# A nanobody against a LysR family transcriptional regulator

The starting design is a nanobody that meets a largely helical surface of a gammaproteobacterial LysR family transcriptional regulator with all three CDR loops and part of its framework. Binding has not been measured: every structure and outcome here comes from computational prediction.

Target sequence: MKLNELLAFVTVVETGNITLAAERLNRVQSSISHRIRSLESSLDATLLDRKNDGCIPTEQGKILYEYALKMLNLADDCKHNITFQKDAD

Starting nanobody: QVQLQESGGGLVQPGGSLRLSCAASGRTSNALSASWFRQAPGKEREFVATASYFGGGAFYADSVQGRFTVSRDNAKNTVYLQMNSLKPEDTAVYYCAITILSGSVTLRFYWGQGTQVTVSS

The predicted pose of the binder on its target:
């Protein structure tokens, strides 16, 4: 389970669409799909359902979404605190 | 830079309702979602609800599902949290957050100052 896979997953959930998520991440659609499949394999779970209205999370996907937000926020906090320490010099 | 201003917190009796508001100013063109988190005394900050800026919809923590509704007013650049059937367990400081995709490689979190919600008889 990698941070770039979590970012891809959160972006797909937030946009509702793999194609739009790929555009927002400046990646090709196949790269986003590969990250999602790698994430699902590592968790032995199905995280997304494809529907007429786009791509929506499964019940397992909703569980991961909550944890993914926490993990990505912690990573952002870490980067911010490191940057603040450098600016203090 | 994004600045968030929260309002609508207060004291309410069990079973009551409150509506929280989170007004965003600054550049939000790259925003993915607006979220509500809460932190009770002695506990970690926990996820409450998310409103997607796109077609992704709304998502809720199990503890608030069916009682809370998140929404957005695009014209006012404001996110709302309608809290119904409030319980003492909902007592916390409620934080609004906006997530912005920065440089297509990182997710940047912007936080409001928080607003106190107290549910007590």

Residues are numbered sequentially along each chain, not by an antibody scheme.

On one side, binder L32, S33 and S52 gather around target E14, while binder F54 and L101 lie against target R24. Binder F47, T50 and F59 surround target Y65, and binder F37 and F47 cover target L69. Binder R108 forms a salt bridge with target D76, F109 rests on target L72, N73 and D76, and W111 hydrogen-bonds to target N73.

Each variant is built from, and compared with, the parent: the best design so far.

## CDR2 and its partners in the other loops

The Y53F+G55S+G57S variant is predicted to bind about as well as the parent, which is retained. Binder G55 only grazes target T15, and none of the new side chains makes a lasting contact. Removing one hydroxyl and adding two probably matters little at this fringe.

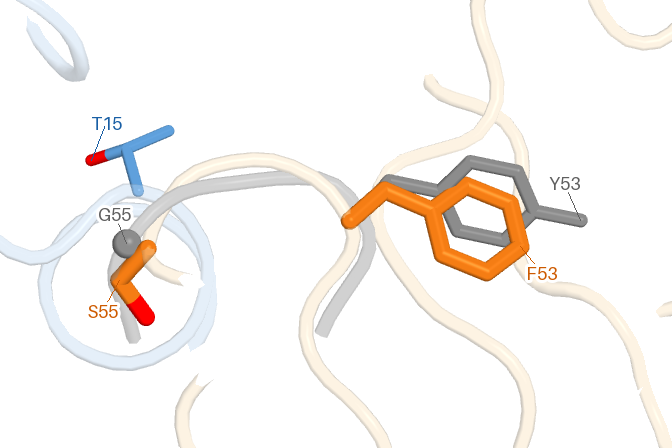
G55S and Y53F with target T15; in close-ups, old side chains are gray, new ones orange and target residues blue. Only one of the repeated predictions is pictured each time, with dashes for its possible hydrogen bonds; the text counts only contacts that most of the models share.

If F54K+F59W+R108A is introduced, the binder is expected to bind far worse. The mutations put a positive charge by target R24, enlarge the ring against target V13, P57 and Y65, and remove the salt bridge to target D76. The variant cannot be placed reliably, and the blame cannot be divided.

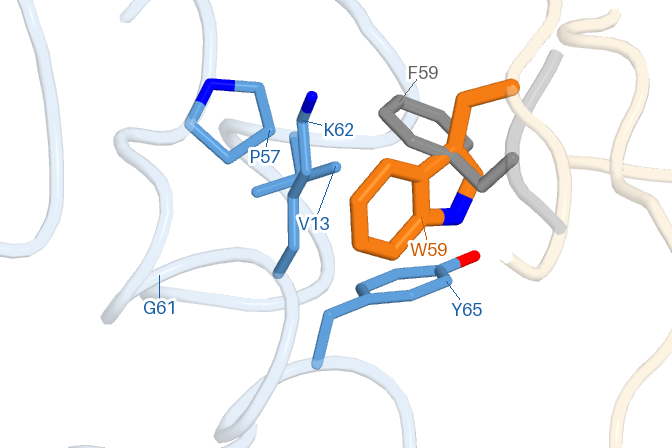
F59W with target V13, P57 and Y65.

With N30Y+F54W+L101Q, the modelled grip is much weaker, and the binding geometry becomes uncertain. All three positions border target R24. Glutamine may be a poor substitute for binder L101 against the hydrophobic target L7 and L25, or the larger rings may crowd the site.

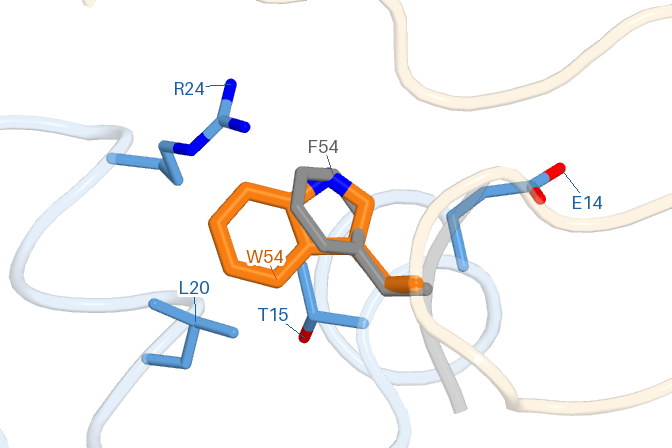
F54W, laid onto the parent's pose, with target T15 and R24.

Predicted binding with L32I+F54W+R108K worsens sharply, leaving no dependable pose. Isoleucine moves a branch point beside target E14, tryptophan adds bulk by target T15 and R24, and lysine offers target D76 a shorter, differently shaped cation. Even similar side chains can be costly in combination.

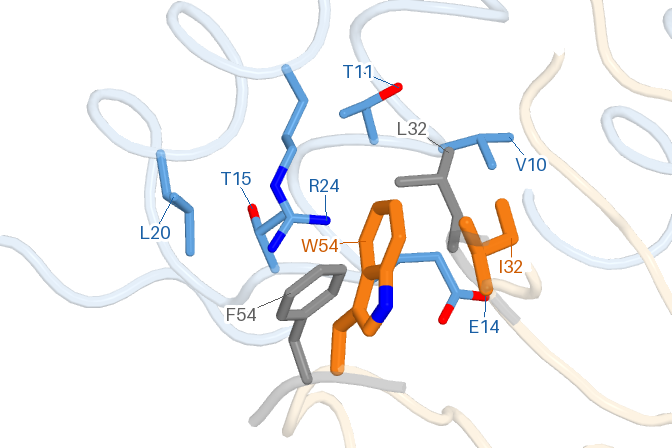
F54W and L32I with target E14, T15 and R24.

## CDR3 and the hydrophobic surfaces

The N30G+S104G+R108S variant is judged equivalent in predicted binding, so the parent stays. Binder G104 lacks the serine's hydrogen bond to the target R24 backbone, and S108 merely brushes target D76. Meanwhile, binder L107 settles against target L72. The salt bridge appears dispensable here, perhaps because the new packing compensates.

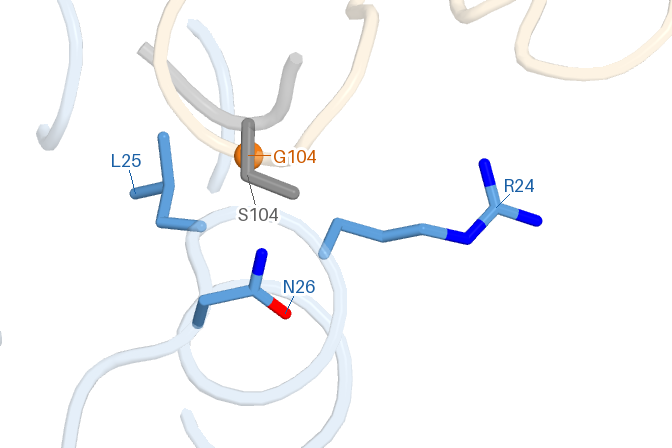
S104G with target R24, L25 and N26.

If F54Y+F59W+L107I is introduced, binding is expected to be worse. Both CDR2 rings grow, and the side chain skimming target L7, V10 and L72 changes shape. No trustworthy pose emerges. F59W has now appeared in two weaker variants, suggesting limited room by target V13 and Y65, though it has not been isolated.

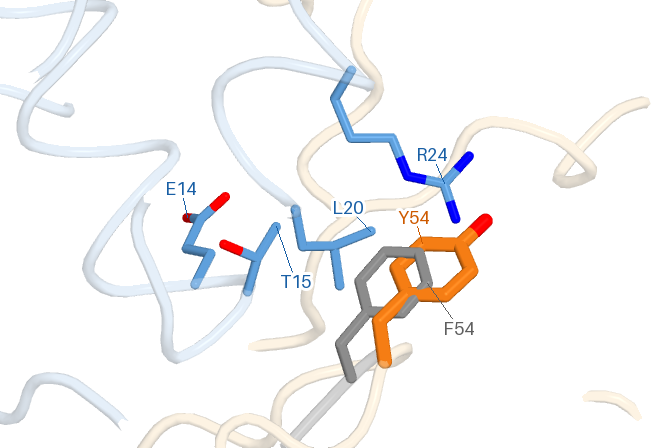
F54Y with target T15 and R24.

With F54L+L107Y+F109Y, the binder is predicted to hold the target far less well. CDR2 loses a ring, while CDR3 presents two tyrosines to a leucine-rich surface that includes target L72. Their bulk or hydroxyl groups may be hard to bury, although the pose is too uncertain to tell.

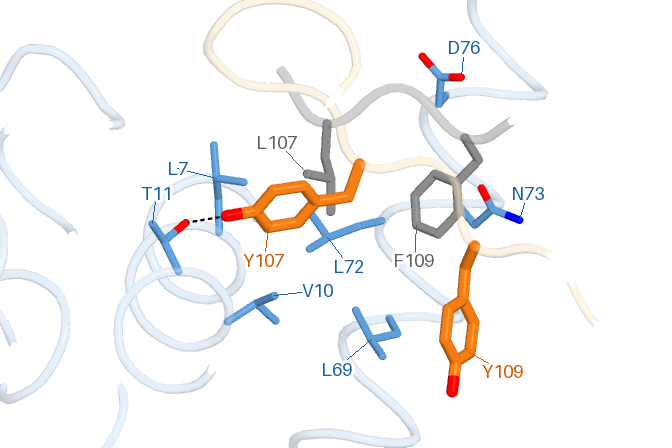
L107Y and F109Y with target L7, L72, N73 and D76.

Computed binding with L32M+T50N+F59N falls steeply, and the orientation is unresolved. In the parent, binder T50 hydrogen-bonds to target Y65 and F59 lies against it. Two asparagines would plausibly strip away much of that nonpolar cover, while methionine adds flexibility beside target E14.

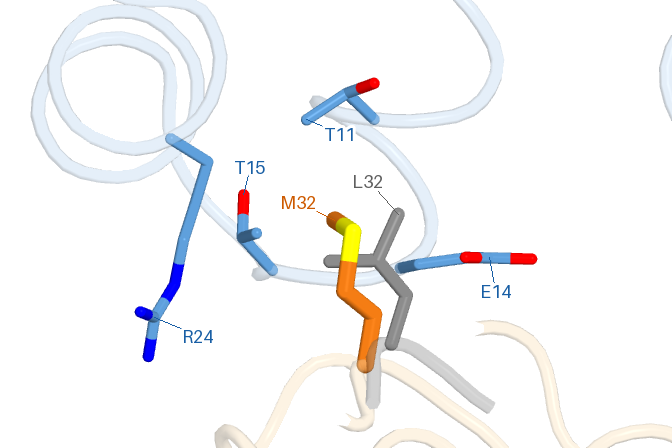
L32M with target E14 and T15.

The S33R+L107H+F109L variant is predicted to be far weaker, with no settled placement. Arginine could in principle pair with target E14, but it replaces a small side chain already hydrogen-bonded there. Histidine makes binder position 107 more polar, and leucine offers target L72 and N73 less surface than phenylalanine. Any of these could contribute.

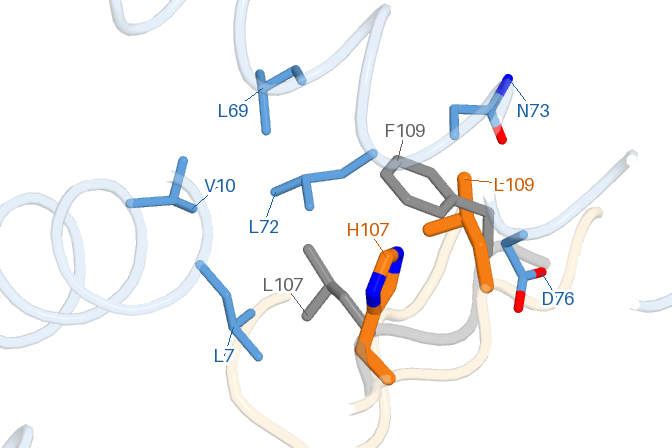
F109L and L107H with target L7, L72, N73 and D76.

## Around target E14 and R24

If S52K+F54R+R108L is introduced, binding is expected to be much poorer. Binder S52 normally hydrogen-bonds to the target E14 backbone, a close approach that may leave no room for lysine. The variant also sets arginine near target R24 and removes the cation facing target D76. Its position on the target is unclear.

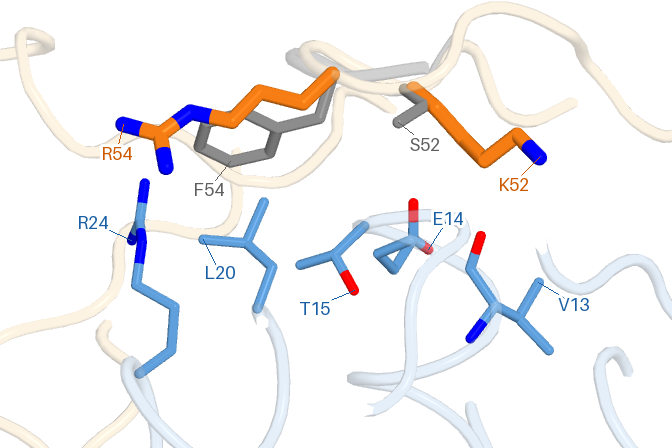
F54R and S52K, laid onto the parent's pose, with target E14 and R24.

With L32V+S52R+T106V, the predicted grip weakens, and again no pose is convincing. Valine shortens a side chain touching target E14, and binder T106, which skims target L7 and K79, loses its hydroxyl. Arginine at binder position 52 may be too long, however attractive the nearby negative charge.

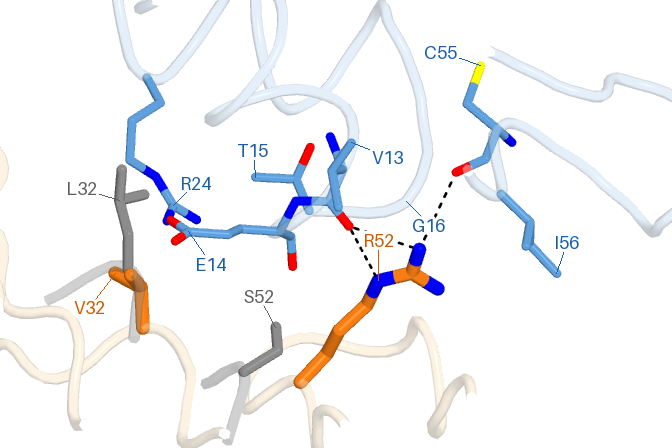
S52R and L32V with target V13, E14 and T15.

Modelled binding with N30P+S52N+R108K drops greatly, and the complex is poorly defined. Proline constrains CDR1 near target R24, asparagine changes the reach toward the target E14 backbone, and lysine alters the pairing with target D76. Their effects cannot be separated.

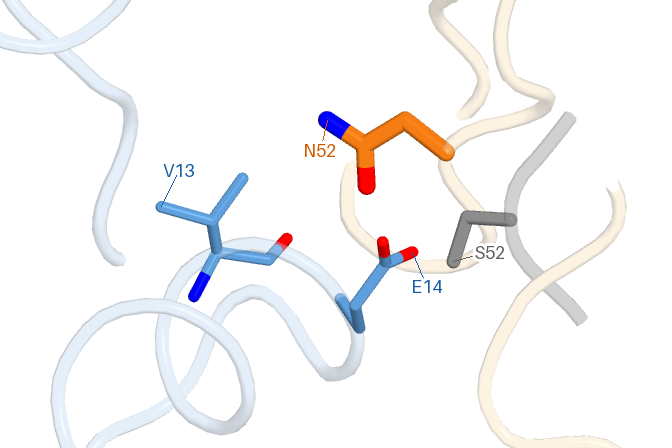
S52N, laid onto the parent's pose, with target V13 and E14.

The F54K variant is judged about equal in predicted binding and is not adopted. Lysine brings a like charge near target R24 in place of the ring's packing, and binder F59 loses contact with target Y65. The contacts do not explain this tolerance. It does suggest that the earlier F54K+F59W+R108A loss required at least one of the other mutations.

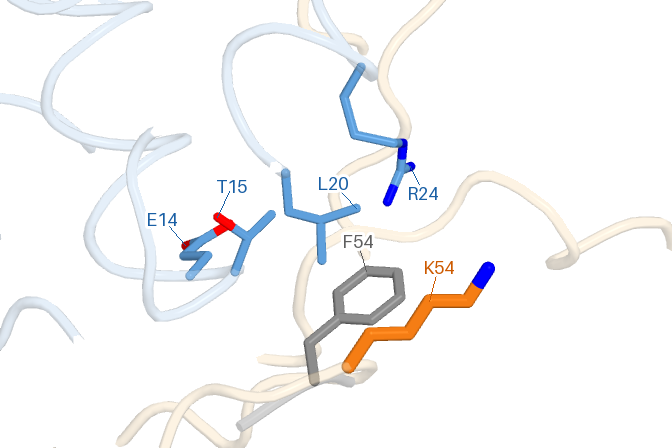
F54K with target T15 and R24.

If N30H+A31G+F109V is introduced, the binder is expected to bind far worse. No reliable pose remains. The two CDR1 positions only graze target R24, whereas binder F109 spans target L72, N73 and D76. Shrinking that ring is the likeliest cause, although glycine could also loosen CDR1.

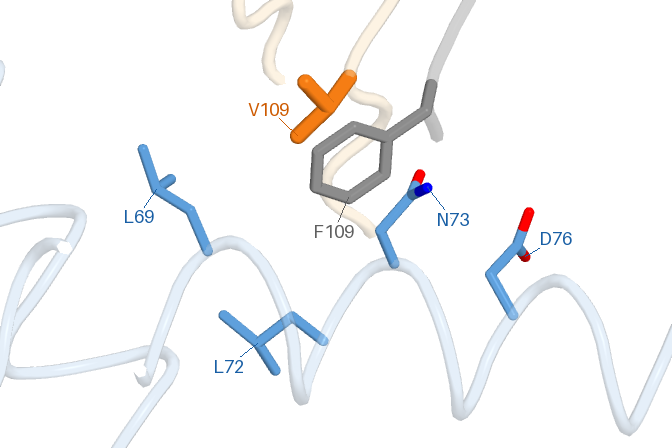
F109V with target L72, N73 and D76.

With S52T+A58T+G103S, the predicted grip is far stronger, and this variant becomes the parent. Binder T52 trades the backbone hydrogen bond for packing against target E14, while T58 and S103 make no lasting contact. In CDR3, S104 loses its packing on target L25, but V105 now meets that leucine, L107 meets target L72, and F109 reaches target L69. Better seating of the loop may explain the gain, though no single mutation can be credited.

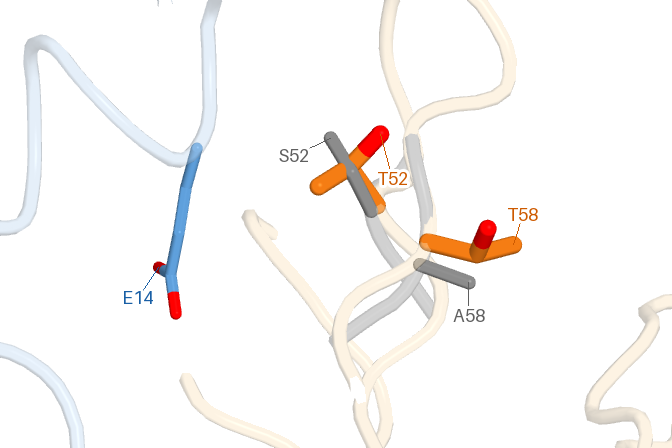
S52T and A58T with target E14.

## The CDR3 loop

Predicted binding with L107E worsens greatly. Glutamate gains a salt bridge to target K79 and a backbone hydrogen bond to target D76, and binder T106 meets target A75. However, the leucine's packing on target L72 disappears, as do the contacts of binder V105 with target L25, R108 with target D76, and F109 with target L69. The new polar contacts apparently cannot repay the lost hydrophobic contact and the disturbance to the loop.

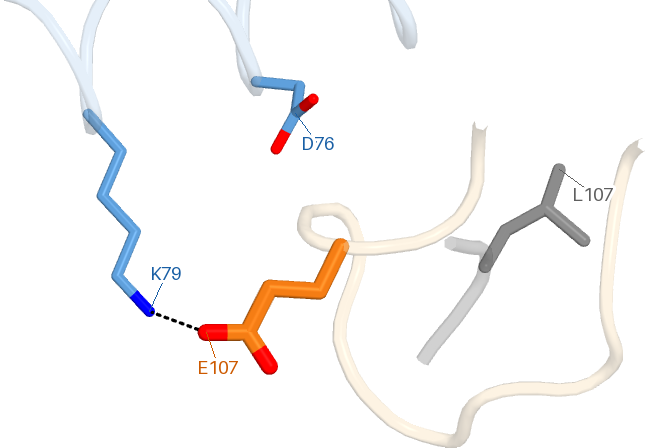
L107E with target D76 and K79, the parent laid onto the new pose.

The V105G variant is predicted to bind better and becomes the new parent. Glycine gives up the packing on target L25 and only brushes target L7, but binder R108 gains a hydrogen bond to target H80. Less bulk or a freer backbone may let CDR3 settle more favorably.

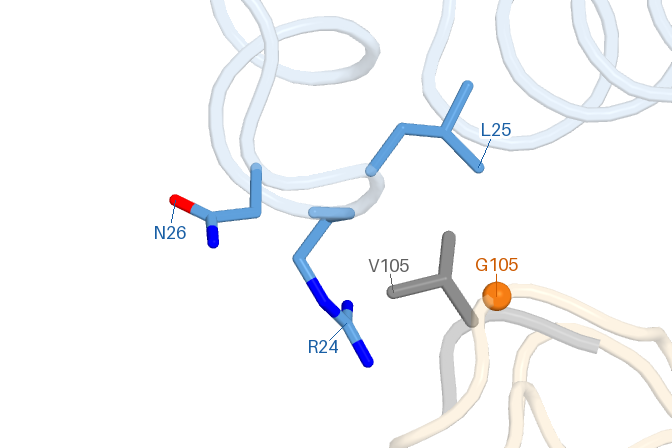
V105G with target R24, L25 and N26.

## CDR2 against target Y65

If T50V+F59Y+R108T is introduced, binding is expected to be far worse. Valine still touches target Y65 but cannot hydrogen-bond to it. Binder Y59 keeps target V13 and P57 but exchanges Y65 for K62, and T108 is too short to maintain the bonds to target D76 and H80. Binder F47 also leaves target Y65, and R45 loses a backbone hydrogen bond to target K70. New contacts from binder F54 to target T15 and T99 to target E14 apparently do not compensate.

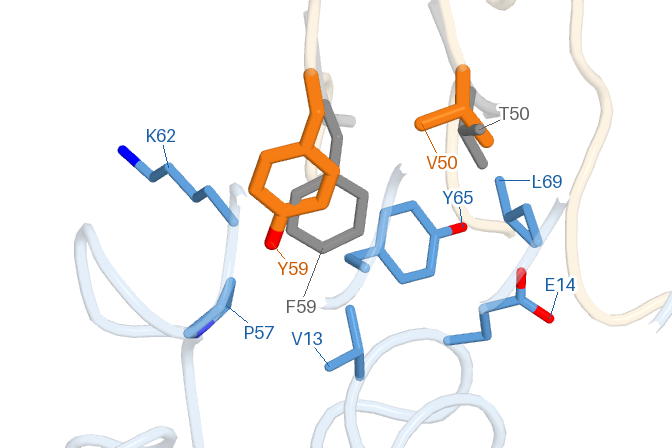
F59Y and T50V with target V13, P57, K62 and Y65.

## The whole interface

The best design carries S52T+A58T+G103S+V105G. It is predicted to bind far better than the start, with moderate confidence in the modelled interface.

Final nanobody: QVQLQESGGGLVQPGGSLRLSCAASGRTSNALSASWFRQAPGKEREFVATATYFGGGTFYADSVQGRFTVSRDNAKNTVYLQMNSLKPEDTAVYYCAITILSSSGTLRFYWGQGTQVTVSS

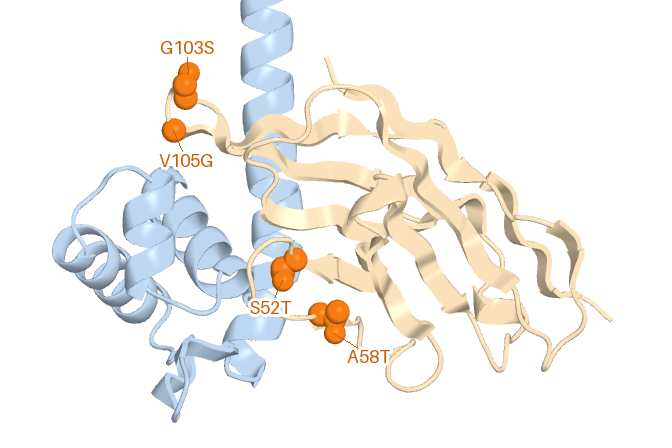
The final complex, with the target pale blue, the binder pale orange and side chains that differ from the start as orange spheres.

The predictions favor hydrophobic cover for the target's helices. Binder F37, F47 and F59 cover the surface around target Y65 and L69, F109 spans target L69 to D76, and L101 lies on target R24 and L25. Position 107, which ends up against target L7, favors leucine over a charge. Every variant replacing F59 or F109 fares worse, though always with other mutations present.

Polar contacts complete the fit: binder S33 with target E14, T50 with target Y65, W111 with target N73, and R108 with target D76 and H80. The predictions favor a compact side chain at binder position 52, threonine in the best design, and glycine over valine at 105. Position 54 tolerates lysine, and one variant tolerates serine at 108. They argue against long side chains crowded beside target E14, thinning the contacts around target Y65, and trading CDR3's hydrophobic packing for a salt bridge.